User: The surface this nanobody covers spans helices, loops and a strand of an ABM domain-containing protein from Actinomycetes.

Target: MSEVIVVATISPKPGEEQAVRDAVLAAIPEVHGEPGCGKYALHEATGDSTDLVMIERWESFEALATHGGAPALTELGKKIRPLLAGPLDVKTFSPVPAGDANKGAI

Starting nanobody: EVQLQASGGGLVQPGGSLRLSCAASGITLSGATMSWYRQAPGKQREVVATITGAFFIWYQDSVEGRFTISRDMAKNTVYLQMNSLKPEDTAVYFCNAKDLRSRNINYWGQGTQVTVSS

Co-folded model of the target and the binder:
Amino acid sequence: MSEVIVVATISPKPGEEQAVRDAVLAAIPEVHGEPGCGKYALHEATGDSTDLVMIERWESFEALATHGGAPALTELGKKIRPLLAGPLDVKTFSPVPAGDANKGAI
Amino acid sequence: EVQLQASGGGLVQPGGSLRLSCAASGITLSGATMSWYRQAPGKQREVVATITGAFFIWYQDSVEGRFTISRDMAKNTVYLQMNSLKPEDTAVYFCNAKDLRSRNINYWGQGTQVTVSS
């Protein structure tokens, strides 16, 4: 199985941090119901940054591609587009499992 | 080999419109983040618009409401519709594809000149 790990960074404009955070949180339950979603977990940057980071696991690249066109992401994009200081930063990774099955994979 | 061919630039008066096209080969748009960048003389290249997946779109504030990024999957082409053009939009415009399937490799097209002059 060719799982895909995604790290997506969301950068709110100054003063829009809560609105972006709330909109992202509201989308999560629907994303968890999408085919091939193994993980979709929101994180806040520590320190001075207000970036949000979504760490995701998708069963396949095709599942990720389907997510990219799904209603949850479409509606989220409409809500937060004018609130972002820059484009969504999406990076993909292939897992390299090692050691304990739970500790060496996400 | 991945190639991106940008076209559609030209000379236009303020308030006018242009549509830029970026035809892609060697890569499919469904697995990429597609962006338009611009570079004015003496300035750094800056991102103008981005589309990730089918629907996650972002615009730079200076173009929001005037520019629209879109894609045609059948033609494997990304567009930038530019309306209400201003002299400050004068720049060379470049398309970029970030291939999410191939370790996030970025590919750049040749630029197309847009000149907005009264």

What holds them together?

Reply: Every structure and effect here is predicted by a model, with no binding measurements behind it. Numbering is sequential along each chain, not an antibody scheme.

In the binder's CDR2, F56 nestles among target L73, G77, I80, L84 and L88, while W58 covers the target's L84–P87 loop. In CDR3, K98, L100 and N104 hydrogen-bond to the target's V90–T92 strand.

User: What does S30->R/I57->A do to the nanobody?

Reply: The predicted effect is positive. In CDR1, S30 only grazes target A65, whereas the longer, charged arginine rests on it, pairs with E62 and hydrogen-bonds to T66. That probably outweighs A57's reduced contact with target R81. This mutant becomes the parent, the best design so far.

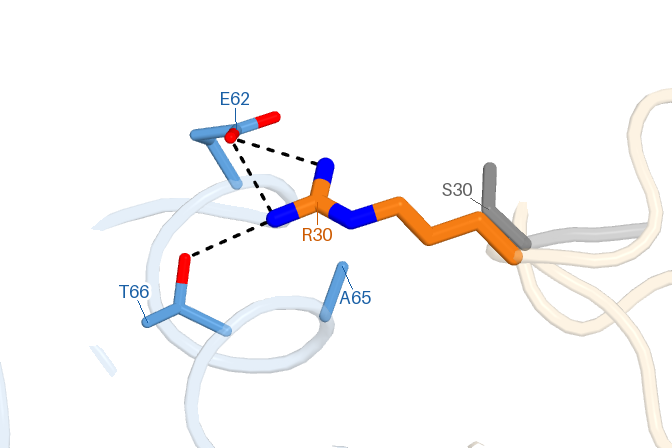
S30->R beside target E62, A65 and T66, with the old side chain gray, the new orange and the target blue. The close-ups each come from a single predicted structure, whose polar contacts are dashed; the description keeps to bonds found in a majority of the models.

User: And G53->Y/L100->I/N104->D on that parent?

Reply: Predicted affinity falls sharply. Y53 reaches target L64, G68 and V90, but A54's backbone hydrogen bond to target G68 disappears, suggesting crowding. I100 loses target V90, and D104 gives up asparagine's hydrogen bonds to target T92. The parent stays.

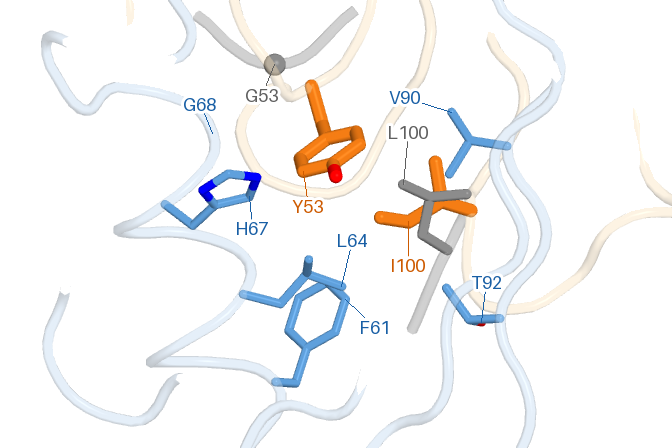
L100->I and G53->Y near target F61, G68, V90 and T92.

User: How about F55->N/L100->W?

Reply: A large predicted loss, with no reliable binding pose. The parent's F55 lies against target T74, and its L100 against target F61, V90 and T92. Tryptophan may be too bulky there, though the mutations cannot be separated here.

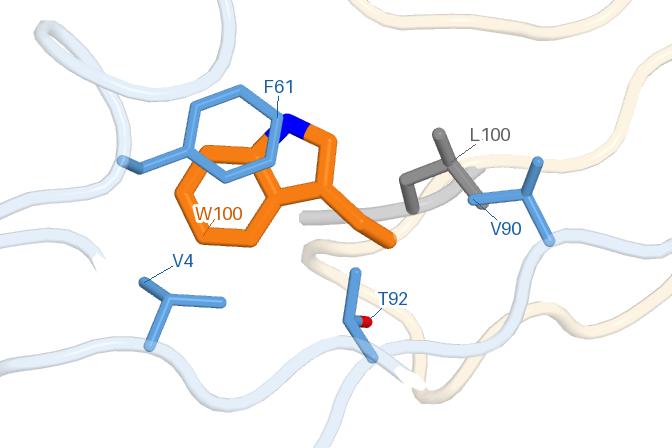
L100->W laid onto the parent's pose, near target F61, V90 and T92.

User: What about W58->S/Y59->Q/R101->I?

Reply: This is predicted to weaken binding greatly, and the pose is uncertain. Serine can replace neither W58's broad cover of the target loop nor, presumably, its hydrogen bond to L84's backbone. The side chains resting on target R81 and F61 also change, so the cause may be shared.

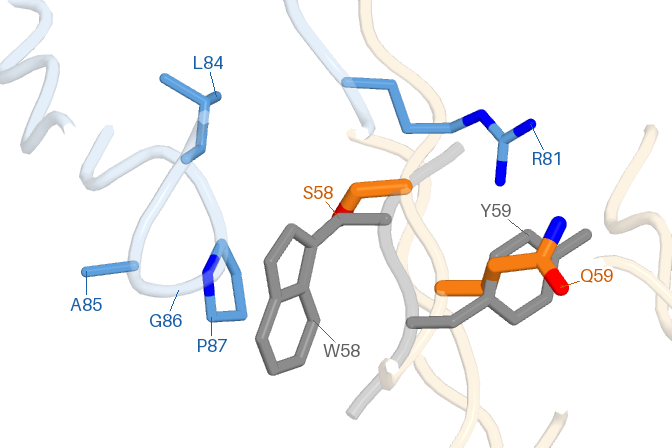
W58->S and Y59->Q with target R81, L84, A85, G86 and P87.

User: What happens with F56->E/R101->H?

Reply: The predicted effect is strongly negative. E56 forms a salt bridge with target R81 but abandons L73, I80, L84 and L88. A charge seems a poor trade for a ring in this greasy pocket. H101 keeps arginine's contact with target F61.

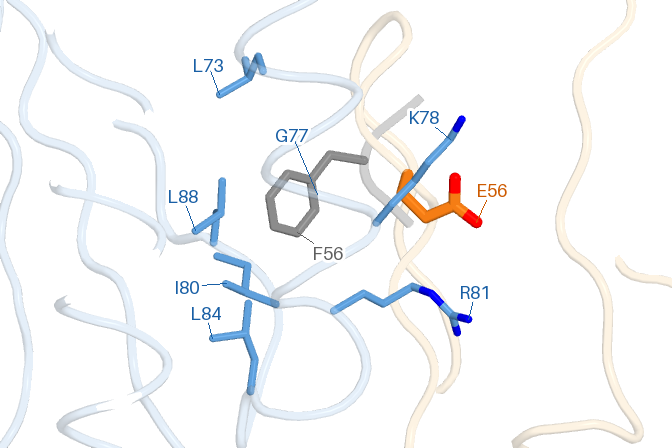
F56->E among target L73, I80, R81, L84 and L88.

User: And T52->Q/F56->M/N104->Y?

Reply: Predicted affinity drops steeply. Methionine is hydrophobic but misses target L73 and L84, and Y104 loses asparagine's hold on target K91 and T92. Q52's new hydrogen bond to the target's L88 backbone apparently cannot compensate.

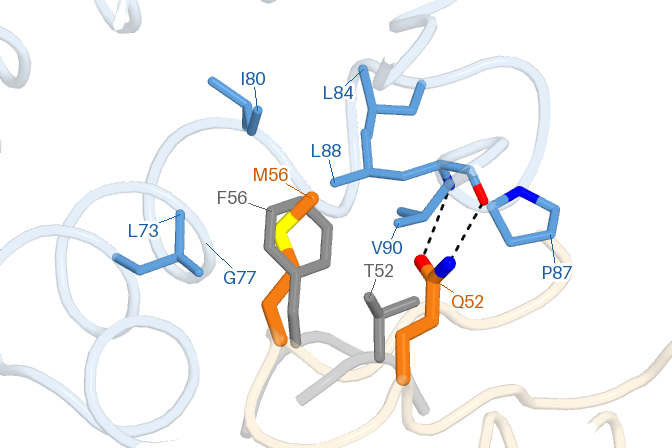
F56->M and T52->Q near target L73, I80, L84 and L88.

User: What does G31->F/K98->Q do?

Reply: It is predicted to strengthen binding. Glycine scarcely reaches target F61, while F31 lies against both F61 and A65, plausibly burying more nonpolar surface. Q98 forfeits lysine's salt bridge with target D89 but keeps the hydrogen bond to V90's backbone. This is the new parent.

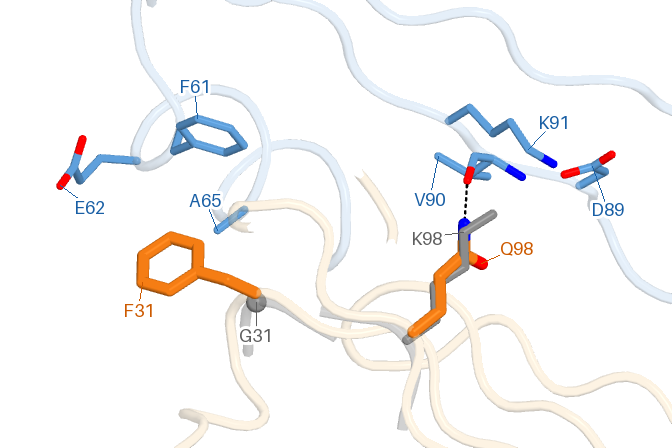
K98->Q and G31->F near target F61, A65, D89 and V90.

User: What about R30->K/G53->K/N104->M?

Reply: The predicted loss is large, despite salt bridges from K30 to target E62 and from K53 to target E56. M104 still touches target K91 but lacks asparagine's hydrogen bonds to T92, and Q98's bond to target V90 goes too. Loosening along the strand may outweigh the charge pairs.

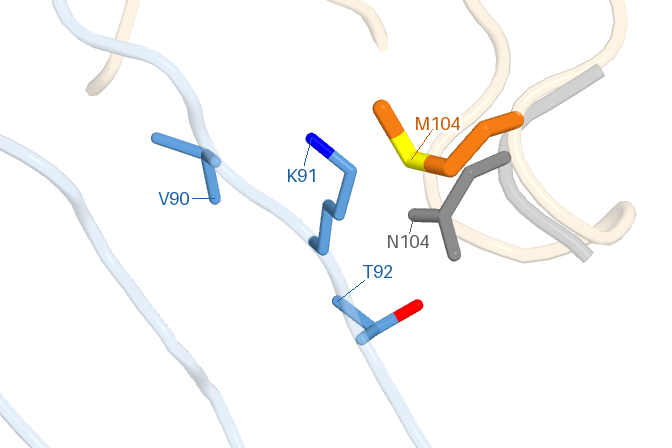
N104->M beside target V90, K91 and T92.

User: How does F31->N/A54->V/F56->Y fare?

Reply: Predicted affinity falls a long way. Y56 retains only G77 and L88 of the target pocket, perhaps because its hydroxyl is hard to bury. N31 loses target A65, while V54 keeps its backbone bond to target G68 and adds contact with G69.

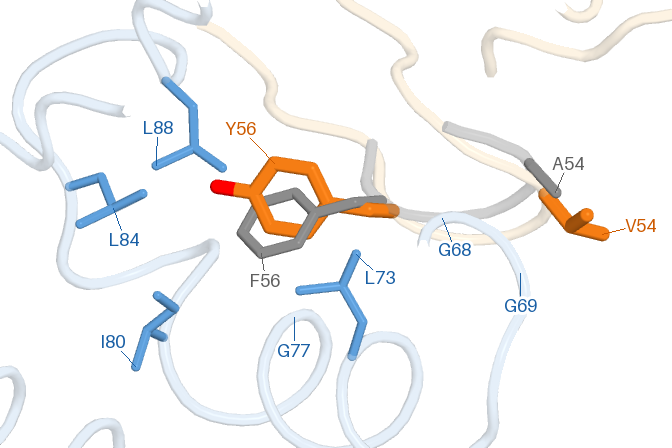
F56->Y and A54->V near target G68, G69, G77 and L88.

User: And T33->V/F55->N/S102->N?

Reply: A predicted gain, making this the parent. N55 swaps phenylalanine's contact with target G69 for a hydrogen bond to T74, a plausible match for an amide. Positions 33 and 102 make no lasting contact before or after, but could act indirectly. The earlier loss with F55->N now points toward L100->W.

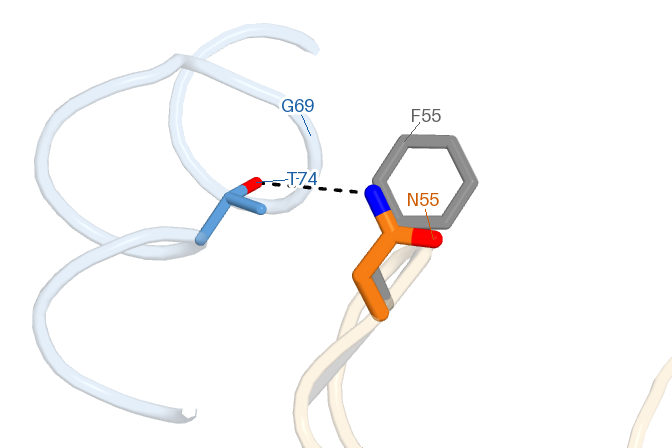
F55->N with target G69 and T74.

User: What about F56->L/L100->Y?

Reply: The predicted effect is heavily negative. Y100 keeps the backbone bond to target T92 and adds contact with V90, but L56 loses target L73, I80 and L84. Hydrophobicity alone seems insufficient without phenylalanine's size and flat shape.

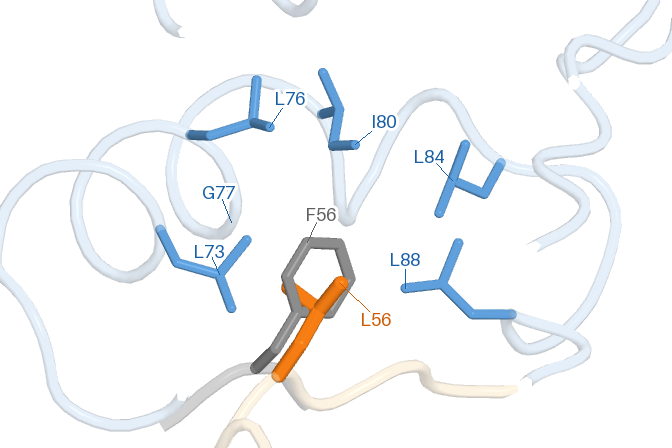
F56->L among target L73, G77, I80, L84 and L88.

User: What does T52->V/A57->L/N102->S change?

Reply: Predicted affinity holds about level, so the parent stays. V52 only brushes target L88, where threonine sits snugly, and L57 skims target R81 just as alanine does. S102 remains out of contact. Even losing N55's bond to target T74 appears tolerable.

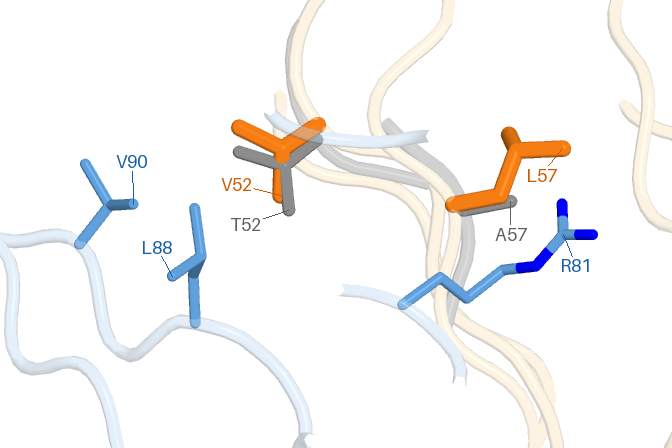
T52->V and A57->L near target R81, L88 and V90.

User: And Q98->V/N104->E?

Reply: These are predicted to weaken binding. Both positions let go of the target strand, losing hydrogen bonds to V90 and T92. The binder's R103 steps in at target V90 and K91, possibly softening the loss.

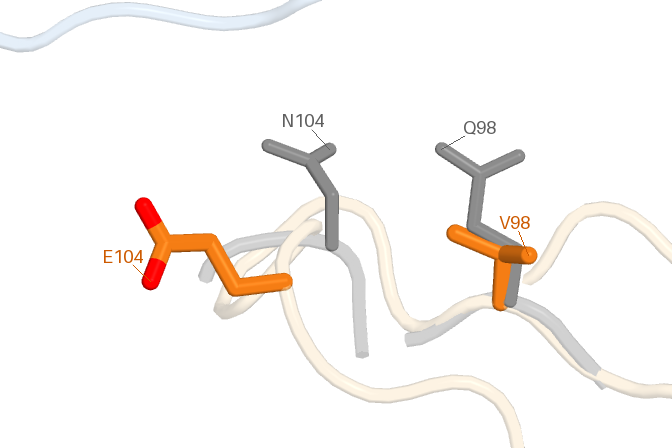
N104->E and Q98->V, with the old binder laid onto the new pose and no target residue close enough to draw.

User: How about F56->S/Q98->L?

Reply: A severe predicted loss. Small, polar serine leaves the target's hydrophobic pocket unfilled, and leucine's side chain cannot replace Q98's hydrogen bond to target V90. Binder T52, N55 and W58 also lose contacts, suggesting that CDR2 loosens.

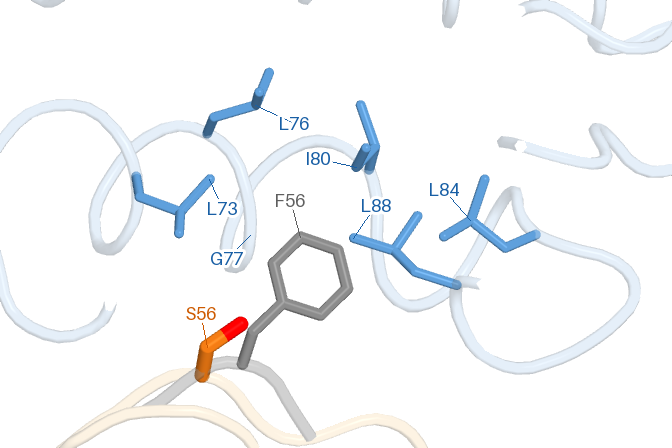
F56->S with target L73, G77, I80, L84 and L88.

User: What happens with R30->D/F31->N?

Reply: The predicted effect is roughly neutral, and the parent is kept. D30 still touches target A65 but loses arginine's bonds to E62 and T66, and N31 gives up the ring's contacts. Binder R101 picks up a salt bridge with target E62, which may compensate, though the contacts do not fully explain the result.

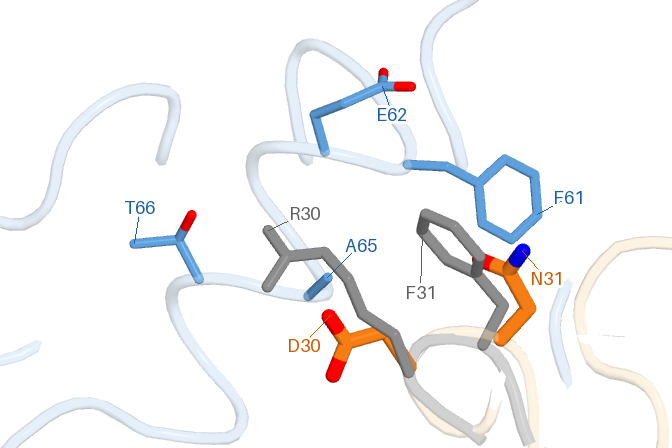
R30->D and F31->N near target F61, E62, A65 and T66.

User: And A57->S/R101->K?

Reply: Predicted binding is essentially unchanged, so neither mutation is kept. S57, like alanine, hardly meets target R81. Lysine leans on target F61 as arginine does, probably through its similar hydrocarbon stem.

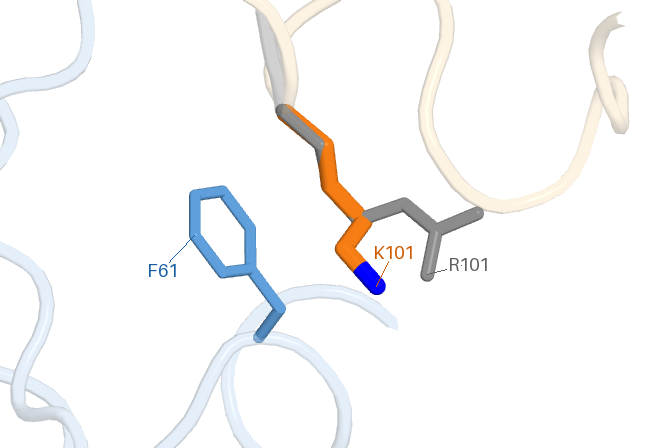
R101->K beside target F61.

User: What about Y59->F/N104->L?

Reply: Predicted affinity falls. F59 preserves the contact with target R81, so the likelier cause is L104, which touches target K91 but lacks the amide that bonds to T92. Q98's bond to target V90 also disappears.

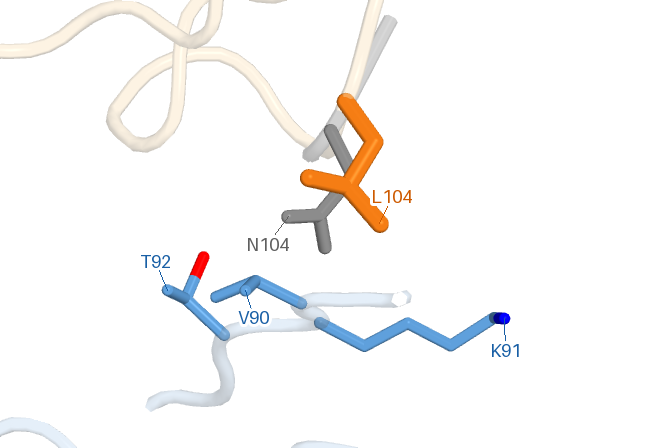
N104->L beside target V90, K91 and T92.

User: And Y59->D/L100->P?

Reply: The predicted effect is very negative, and no dependable pose emerges. Aspartate removes the ring lying on target R81. Proline has no backbone NH and restricts the loop, which could disrupt L100's backbone bond to target T92.

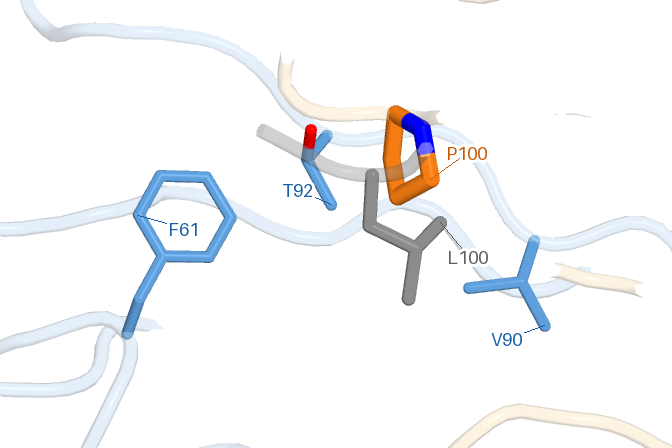
L100->P with target F61, V90 and T92.

User: Which design comes out best overall?

Reply: The last parent, carrying S30->R/G31->F/T33->V/F55->N/I57->A/K98->Q/S102->N. Its predicted gain over the start is large, and its modelled interface is confident.

Final nanobody: EVQLQASGGGLVQPGGSLRLSCAASGITLRFAVMSWYRQAPGKQREVVATITGANFAWYQDSVEGRFTISRDMAKNTVYLQMNSLKPEDTAVYFCNAQDLRNRNINYWGQGTQVTVSS

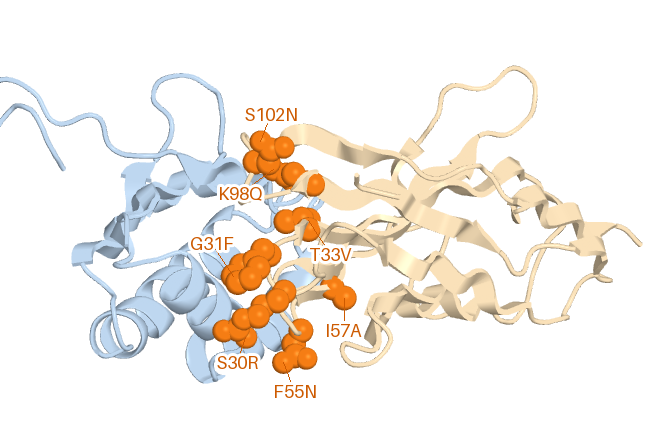
The whole final complex, target pale blue and binder pale orange, with side chains that differ from the start as orange spheres.

User: So what does this target want from a binder?

Reply: Mutations always come in groups, so individual roles are inferred. The predictions favor phenylalanine at binder position 56, filling the pocket of target L73, G77, I80, L84 and L88. Every mutant replacing it shows a large predicted loss. Beside it, they favor W58 over the target loop and an aromatic ring at 59 against target R81.

Along the target's V90–T92 strand, they favor hydrogen bonds from asparagine at 104, a donor such as glutamine at 98, and the backbone of leucine at 100. Binder R30, F31 and N55 accompany predicted gains, but their contacts look replaceable, and position 57 is tolerant.

The predictions argue against large side chains at binder position 53, bulky rings or proline at 100, and giving up the pocket or the strand's hydrogen bonds for a new salt bridge.